Designing a minibinder against an ArsR family regulator

The binder covers a surface made of target helices, neighboring strands and the loops beside them, where arginines and small polar side chains mix with a few valines and leucines. The target is an ArsR family transcriptional regulator from Halobacteriaceae, possibly a single domain of it.

Target sequence: MTELESDEFYEAHAEYCGICANANRLKVLDLLKSGEAYSVSTIEEKTDIPQSTLSQHLKVMRDQGMLTREREGVRNFYSIADERIVDGIEVIQGVIRDQMNE

The starting design is a helical minibinder of 92 residues: SEEAAAEAALAKVDPDLLFGFEQASYDLLKPGGVEKARKEASKFSKEELEGIRIYWTQAKKEDEASPKGISEEQLEEFNLLLSVIEEAIAQK

Co-folded model of the target and the binder:
Amino acid sequence: MTELESDEFYEAHAEYCGICANANRLKVLDLLKSGEAYSVSTIEEKTDIPQSTLSQHLKVMRDQGMLTREREGVRNFYSIADERIVDGIEVIQGVIRDQMNE
Amino acid sequence: SEEAAAEAALAKVDPDLLFGFEQASYDLLKPGGVEKARKEASKFSKEELEGIRIYWTQAKKEDEASPKGISEEQLEEFNLLLSVIEEAIAQK
């Protein structure tokens, strides 16, 4: 807590957080925060993100290790790779809600 | 490995087109579902279709070998999906 990490650590941290700097990607994370895995069509339906935009977001988020893709039969499902991501998002959401309410 | 090669086969496929094909594949067993999948498959180049074929062929093989096995419904879906892909390749 009182000690700094390496420069490499902060570079990795900034890169990972950069994935969250997009409203559509935050919507996807918020949808998946329950820990359930959803198909691409379910994510599209629930977030209302256009198909071409959603496909690019899911690829970026998976490539960074933020989402996991698992296949069942001919269908692919996405879920959050680490539940601690959810905890971090919810803390920031609390700050945002407080600011927007007053 | 065969799993790694299957994933790499999709790397050259346009992700927007792949996304549309995957959505159509959800409906393979429903009326009109195969025709939807054919329409989406027609949008790919031959090289893209060959990558998609590799991927889904490996996926079927994995599920057939799994301890759970493959259900009749899943087998039908795989066979319809691969049939659509092969037909589209033949049209190129």
């Amino acid at each position: 807590m009182t000690e700094l990490e390496s420069d490499e650590f902060y570079e990795a941290h900034a890169e990972y957080c950069g994935i969250c700097a997009n409203a559509n990607r935050l919507k996807v994370l918020d949808l998946l925060k329950s820990g359930e895995a959803y198909s691409v069509s379910t994510i599209e339906e629930k977030t209302d993100i256009p198909q071409s935009t959603l496909s690019q977001h899911l690829k970026v988020m998976r490539d960074q290790g933020m989402l996991t893709r698992e296949r069942e039969g001919v269908r692919n499902f996405y879920s959050i790779a680490d539940e601690r991501i959810v905890d971090g998002i919810e803390v920031i959401q609390g700050v945002i809600r407080d600011q927007m309410n007053e | 490995s065969e799993e790694a090669a299957a994933e790499a086969a999709l790397a050259k496929v346009d992700p927007d087109l792949l996304f549309g094909f995957e959505q159509a594949s959800y409906d393979l067993l429903k009326p009109g579902g195969v025709e939807k999948a054919r329409k989406e498959a027609s949008k790919f180049s031959k090289e893209e279709l060959e990558g998609i074929r590799i991927y889904w062929t490996q996926a079927k093989k994995e599920d057939e070998a799994s301890p759970k096995g493959i259900s009749e419904e899943q087998l039908e879906e795989f066979n319809l999906l691969l049939s659509v892909i092969e037909e589209a390749i033949a049209q190129k």

Every structure and outcome here comes from computer prediction, and none from a laboratory measurement. Each trial edits the baseline, meaning the best design so far, and is compared with it. Edited positions always belong to the binder.

1. Binder Y26, in helix 2, lies against target S39, S41 and R75 and hydrogen-bonds with R75 and N76. Is Y26E predicted to improve binding? Yes, and it becomes the baseline. The glutamate gives up the ring's packing and hydrogen-bonds to target S41, while binder F19 gains contact with target L58. This serine-lined spot may suit a flexible hydrogen-bond acceptor better than a bulky ring.

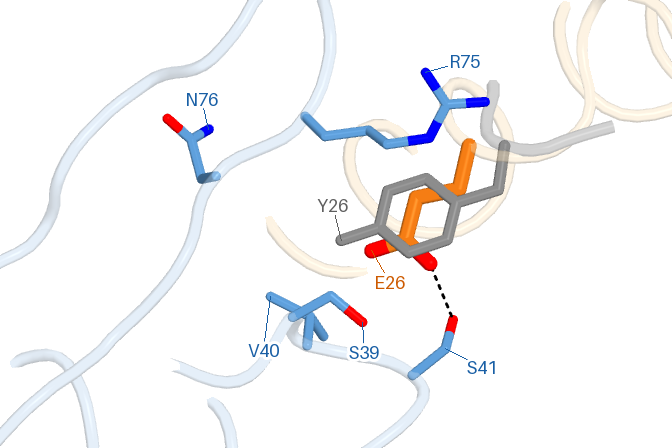
Y26E beside target S39, V40, S41, R75 and N76, with the old side chain gray, the new one orange and target residues blue. Throughout, dashed lines are the polar contacts of just the one model drawn; a bond that most other predictions lack is treated as absent in the text.

2. Binder E77, in helix 5, touches target V74 and forms a salt bridge with R75. True or false: E77A and the baseline are predicted to bind about equally? True, and the baseline stands. Alanine still reaches V74 but loses the salt bridge, which apparently contributes little, as is common for charge pairs that compete with water.

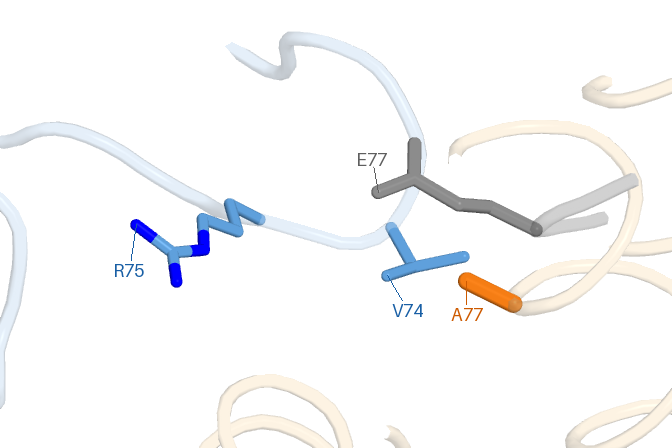
E77A with target V74 and R75.

3. Binder E26 hydrogen-bonds to target S41. Does E26L help, hurt or leave predicted binding unchanged? It hurts, and glutamate stays. The variant cannot be placed on the target with confidence, so its contacts are unknown. Leucine's side chain cannot hydrogen-bond, and a plausible reading is that it leaves the serine hydroxyl without a partner.

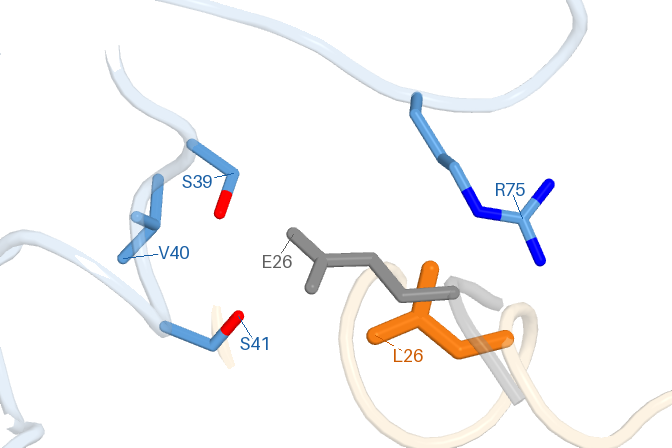
E26L near target S39, V40, S41 and R75.

4. Binder G20, in helix 2, makes no lasting contact with the target. Is G20L expected to bind worse? No, about equally, and the edit is not kept. Leucine finds room against target Q51, but a greasy side chain probably gains little from meeting a polar glutamine.

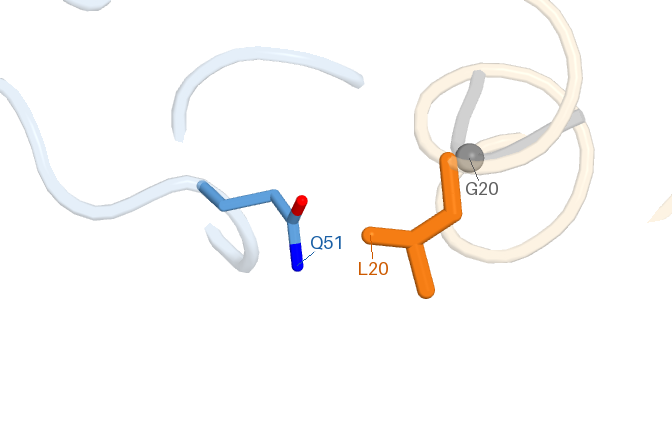
G20L next to target Q51.

5. Binder L81, in helix 5, rests against target V74. Does L81A improve predicted binding? No, it is roughly neutral, so leucine remains. Alanine no longer reaches V74, but binder S25 now touches that valine and E26 touches target R75. With binder W56, E77 and F78 also around V74, the loss seems easy to absorb.

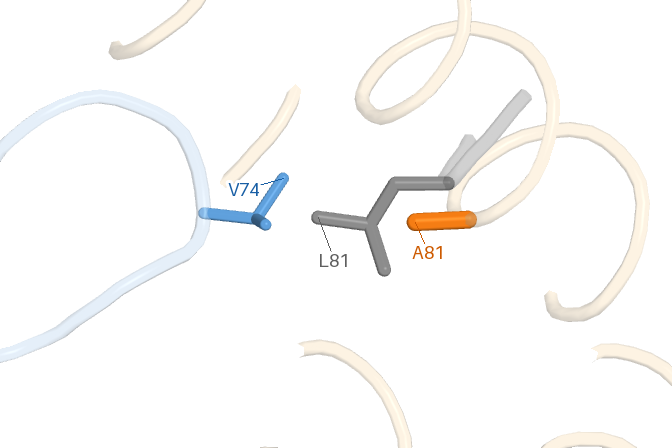
L81A with target V74.

6. In helix 2, binder E22 hydrogen-bonds to target N76, and Q23 lies against target V40 and Q51. Is it true that E22Y/Q23E should bind about as well as the baseline? No, it is predicted to bind worse and is dropped. Y22 trades N76 for packing and a hydrogen bond with target R69. E23 keeps its neighbors and hydrogen-bonds to Q51, but brings a negative charge close to target E44. Repulsion is a likely cost, although either edit could be responsible.

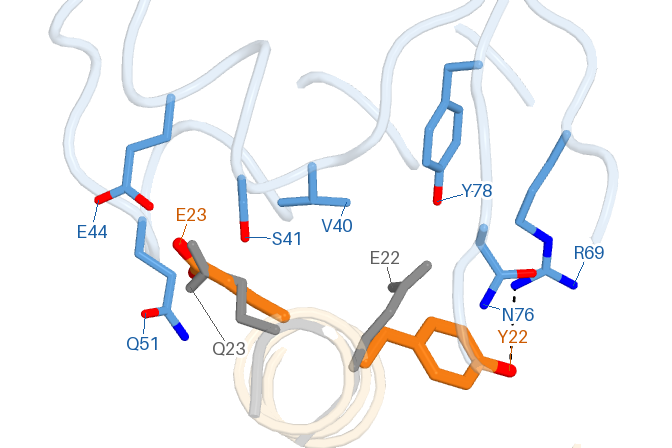
E22Y/Q23E among target V40, S41, E44, Q51, R69, N76 and Y78.

7. Binder E77 still touches target V74 and pairs with R75. How does E77Y rate in the prediction: helpful, harmful or neutral? Harmful, and the baseline is unchanged. Tyrosine keeps the V74 contact and loses the salt bridge. Alanine loses that bridge at no clear cost, so the ring's bulk is the likelier problem, though the contacts do not show how.

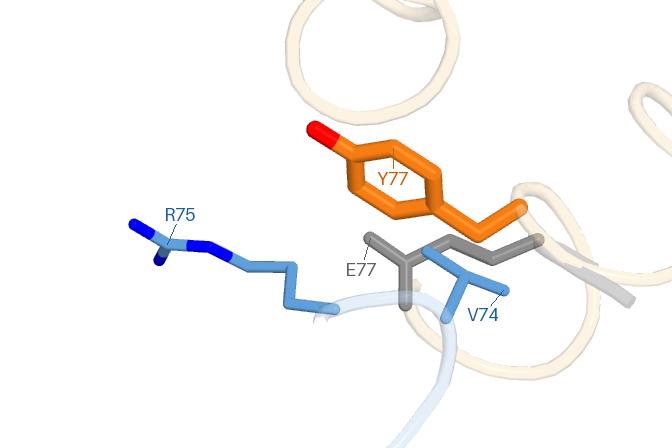
E77Y beside target V74 and R75.

8. Binder D63, in helix 4, forms a salt bridge with target R71, as E77 does with R75 while touching V74. Is D63K/E77R predicted to bind worse? Yes, far worse, and it is discarded. No reliable bound arrangement emerges. Both edits put positive charge where an acid faced an arginine, so repulsion is a reasonable inference, but their shares cannot be separated.

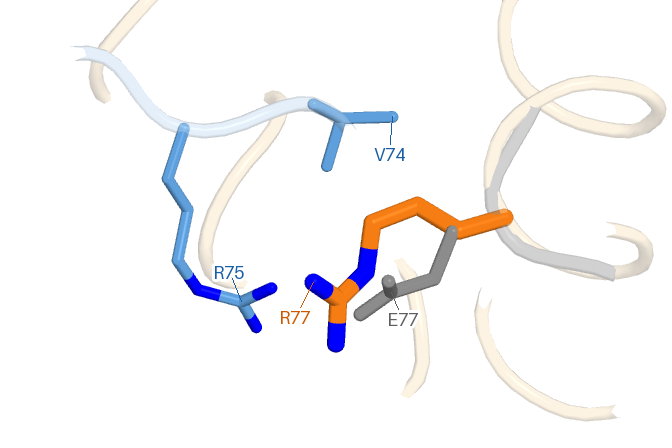
E77R near target V74 and R75, with the variant overlaid on the baseline's pose.

9. Binder Q23 touches target V40 and Q51, while binder G51, in helix 4, has no consistent target contact. Does Q23K/G51N improve modelled binding? Yes, and both edits enter the baseline. K23 stays against V40, hydrogen-bonds to target Q51 and forms a salt bridge with E44. Binder N51 remains out of contact. The new charge pair is the most visible explanation, but the asparagine could also matter through its effect on the binder's own structure.

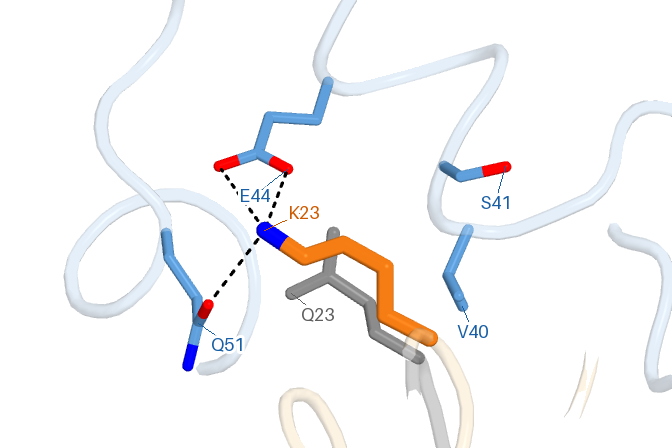
Q23K with target V40, S41, E44 and Q51.

10. Binder E26 hydrogen-bonds to target S41 and has a backbone hydrogen bond with R75. True or false: E26D is expected to bind about as well as the baseline? False; it is predicted to bind worse, so glutamate is retained. Aspartate keeps those bonds, adds bonds to target S39 and the S41 backbone, and sits against S41. These contacts do not explain the decline. The shorter side chain may need a less comfortable geometry, and aspartate is also less suited to helices.

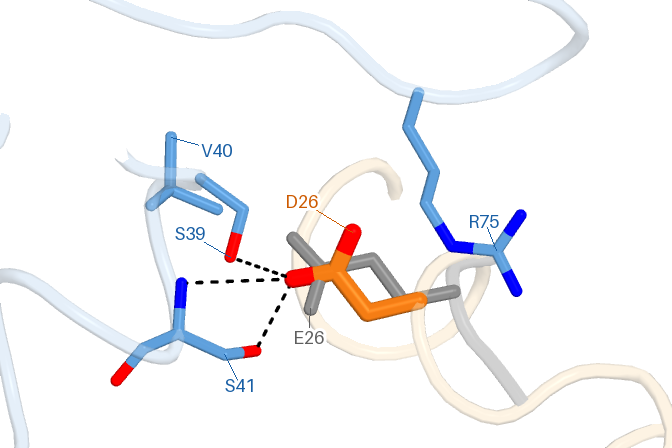
E26D beside target S39, V40, S41 and R75.

11. Binder F19, in helix 2, nestles among target V40, Q51, L54, S55 and L58. Is F19L predicted to help, hurt or make no difference? It helps and is carried forward. Leucine touches the same residues. Nearby, binder D16 gains hydrogen bonding to target Q51, and E22 settles against V40 while losing a salt bridge with R69. A smaller hydrophobic side chain may fill this patch while letting the helix seat better.

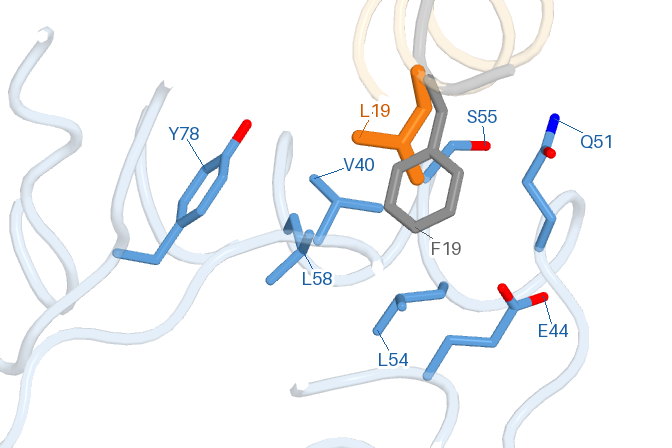
F19L among target V40, E44, Q51, L54, S55, L58 and Y78.

12. Binder A59, in helix 4, touches target R71. Is A59G going to bind worse in the prediction? No, better, and glycine joins the baseline. G59 meets R71 through a backbone hydrogen bond. Binder L10 now touches target R69, and S25 and E26 hydrogen-bond to the backbones of target V74 and V40, respectively. Binder L19 loses target L58, and W56 loses R71. Glycine usually destabilizes a helix, but removing the methyl group here may let the surfaces settle together differently.

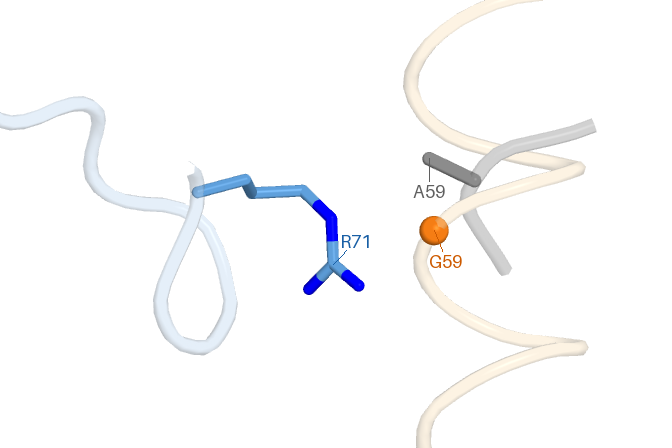
A59G next to target R71.

13. Binder L19 contacts target V40, Q51, L54 and S55, and binder E62, in helix 4, forms a salt bridge with R71. Is L19V/E62P expected to improve binding? No, it makes predicted binding far worse and is set aside. Valine falls short of L54, and proline touches target G73 in place of pairing with R71. Other contacts shift, including the loss of binder E22's hold on target V40 and Y78. Thinner packing, the lost charge pair and proline's tendency to break helices could each contribute.

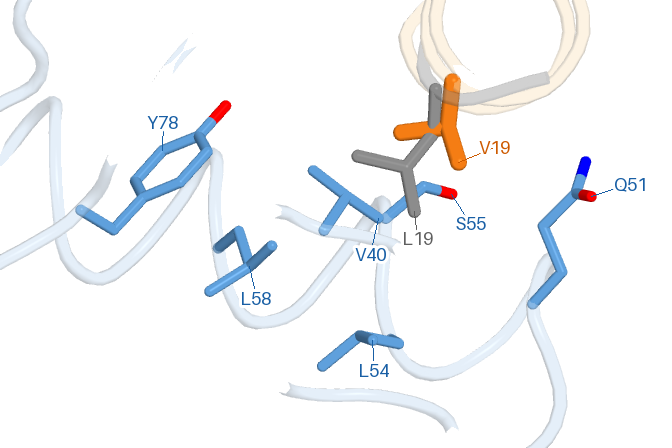
L19V among target V40, Q51, L54, S55, L58 and Y78.

14. Binder F78, in helix 5, covers target G73 and V74 in a loop. Is it true that F78Y and the baseline are predicted to bind about equally? Yes, so phenylalanine stays. Tyrosine keeps the packing and adds hydrogen bonds to target R71 and the G73 backbone. These may do little more than replace bonds to water.

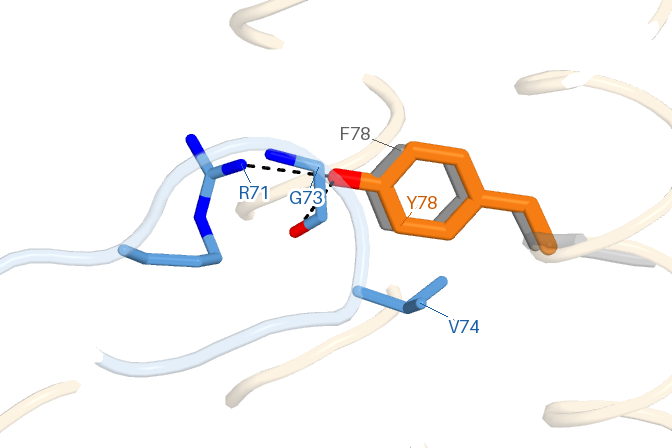
F78Y with target R71, G73 and V74.

15. Binder K23 lies against target V40 and E44, forms a salt bridge with E44 and hydrogen-bonds to Q51. Would K23N help, hurt or be neutral for predicted binding? It hurts badly, and lysine is kept. Asparagine holds only a hydrogen bond to E44, and binder D16 swaps its bonds with target Q51 for one with S55. This lone edit supports the importance of lysine, probably for both its charge and its reach.

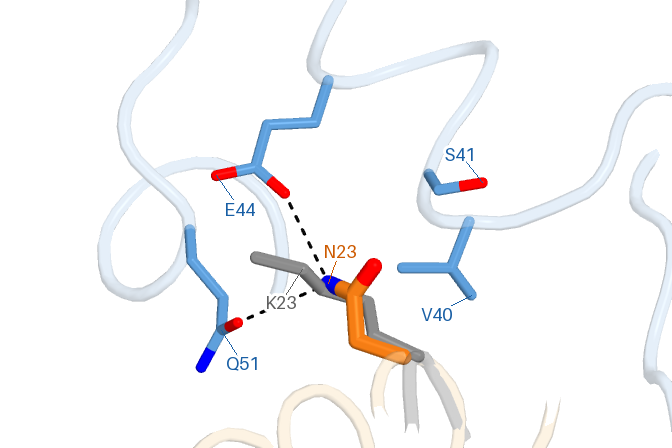
K23N near target V40, S41, E44 and Q51.

16. Binder F78 again starts against target G73 and V74. Is F78I expected to bind worse? No, about equally, and the baseline holds. Isoleucine touches only V74, while binder W56 moves its hydrogen bond from the backbone of V74 to that of G73. Together with the tyrosine result, this suggests that covering the valine does not require a particular shape.

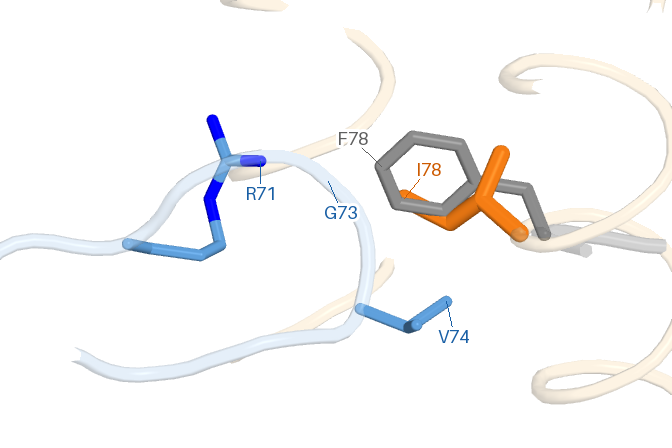
F78I beside target R71, G73 and V74.

17. Binder E26 now hydrogen-bonds to target S41 and the backbones of V40 and S41, and has a backbone bond with R75. Does E26Y, a return to the starting residue, improve predicted binding? No, it makes it worse and is not adopted. Tyrosine regains its packing on target S39, S41 and R75 and its bond to the N76 backbone, but glutamate's bonds disappear. Binder E22 also loses target V40, and S25 loses V74. As in the first trial, the site seems to prefer glutamate's hydrogen bonding to a ring.

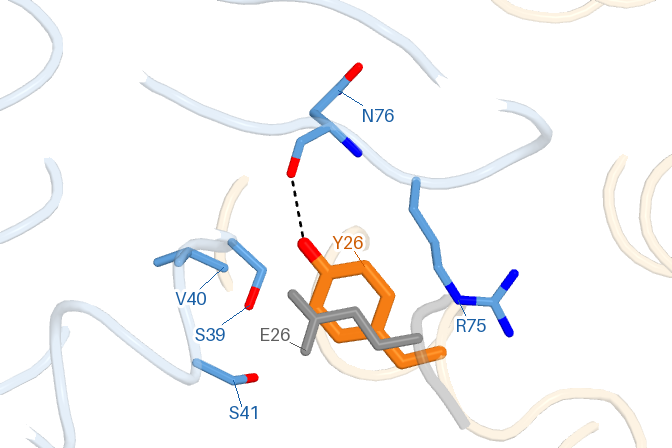
E26Y with target S39, V40, S41, R75 and N76.

18. Binder E7, in helix 1, forms salt bridges with target R62 and R69, while E22 touches V40 and N76 and hydrogen-bonds to N76 and target Y78. True or false: E7K/E22Y should bind about as well as the baseline? False; it is predicted to bind far worse and is rejected. The variant has no dependable position on the target. Lysine would probably be repelled by the arginines, and tyrosine may disturb the polar contacts. E22Y appears only in pairs, so its own effect remains unknown.

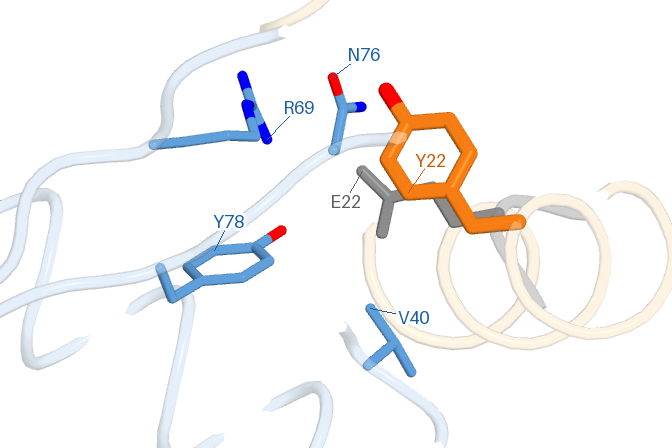
E22Y near target V40, R69, N76 and Y78, with the variant overlaid on the baseline's pose.

The best design overall comes from trial 12 and carries F19L/Q23K/Y26E/G51N/A59G. It is predicted to bind far better than the starting design, with a confidently modelled interface.

Final sequence: SEEAAAEAALAKVDPDLLLGFEKASEDLLKPGGVEKARKEASKFSKEELENIRIYWTQGKKEDEASPKGISEEQLEEFNLLLSVIEEAIAQK

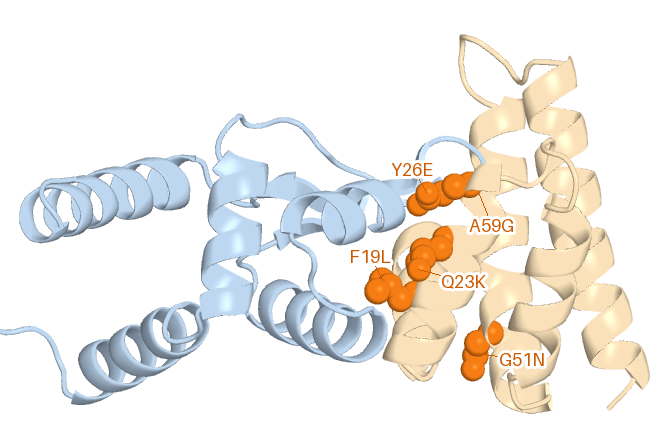
The whole final complex, with the target pale blue, the binder pale orange and side chains that differ from the start as orange spheres.

What does this target want from a binder? The predictions favor an interface centered on binder helix 2. Position 19 does best with leucine against target V40 and L54. Position 23 favors a long, positive lysine that reaches target E44 and Q51. Position 26 favors glutamate, which hydrogen-bonds around target V40 and S41 and outperforms tyrosine, leucine and even aspartate. In helix 4, glycine is preferred to alanine at position 59, beside target R71.

The favored design also keeps binder E7 opposite target R62 and R69, E62 and D63 opposite R71, and E22 beside N76 and target Y78, although these acids are changed only in paired edits. Helix 5 is more forgiving around target V74: binder position 78 accepts tyrosine or isoleucine, and 77 and 81 each accept alanine.

The predictions argue against asparagine at binder position 23 and tyrosine at 77. With less certainty, they discourage positive charges facing the target's arginines, an acid facing its E44, and valine at 19 together with proline at 62. Extra contacts alone are a poor guide, since G20L, F78Y and E26D all add some without improving predicted binding.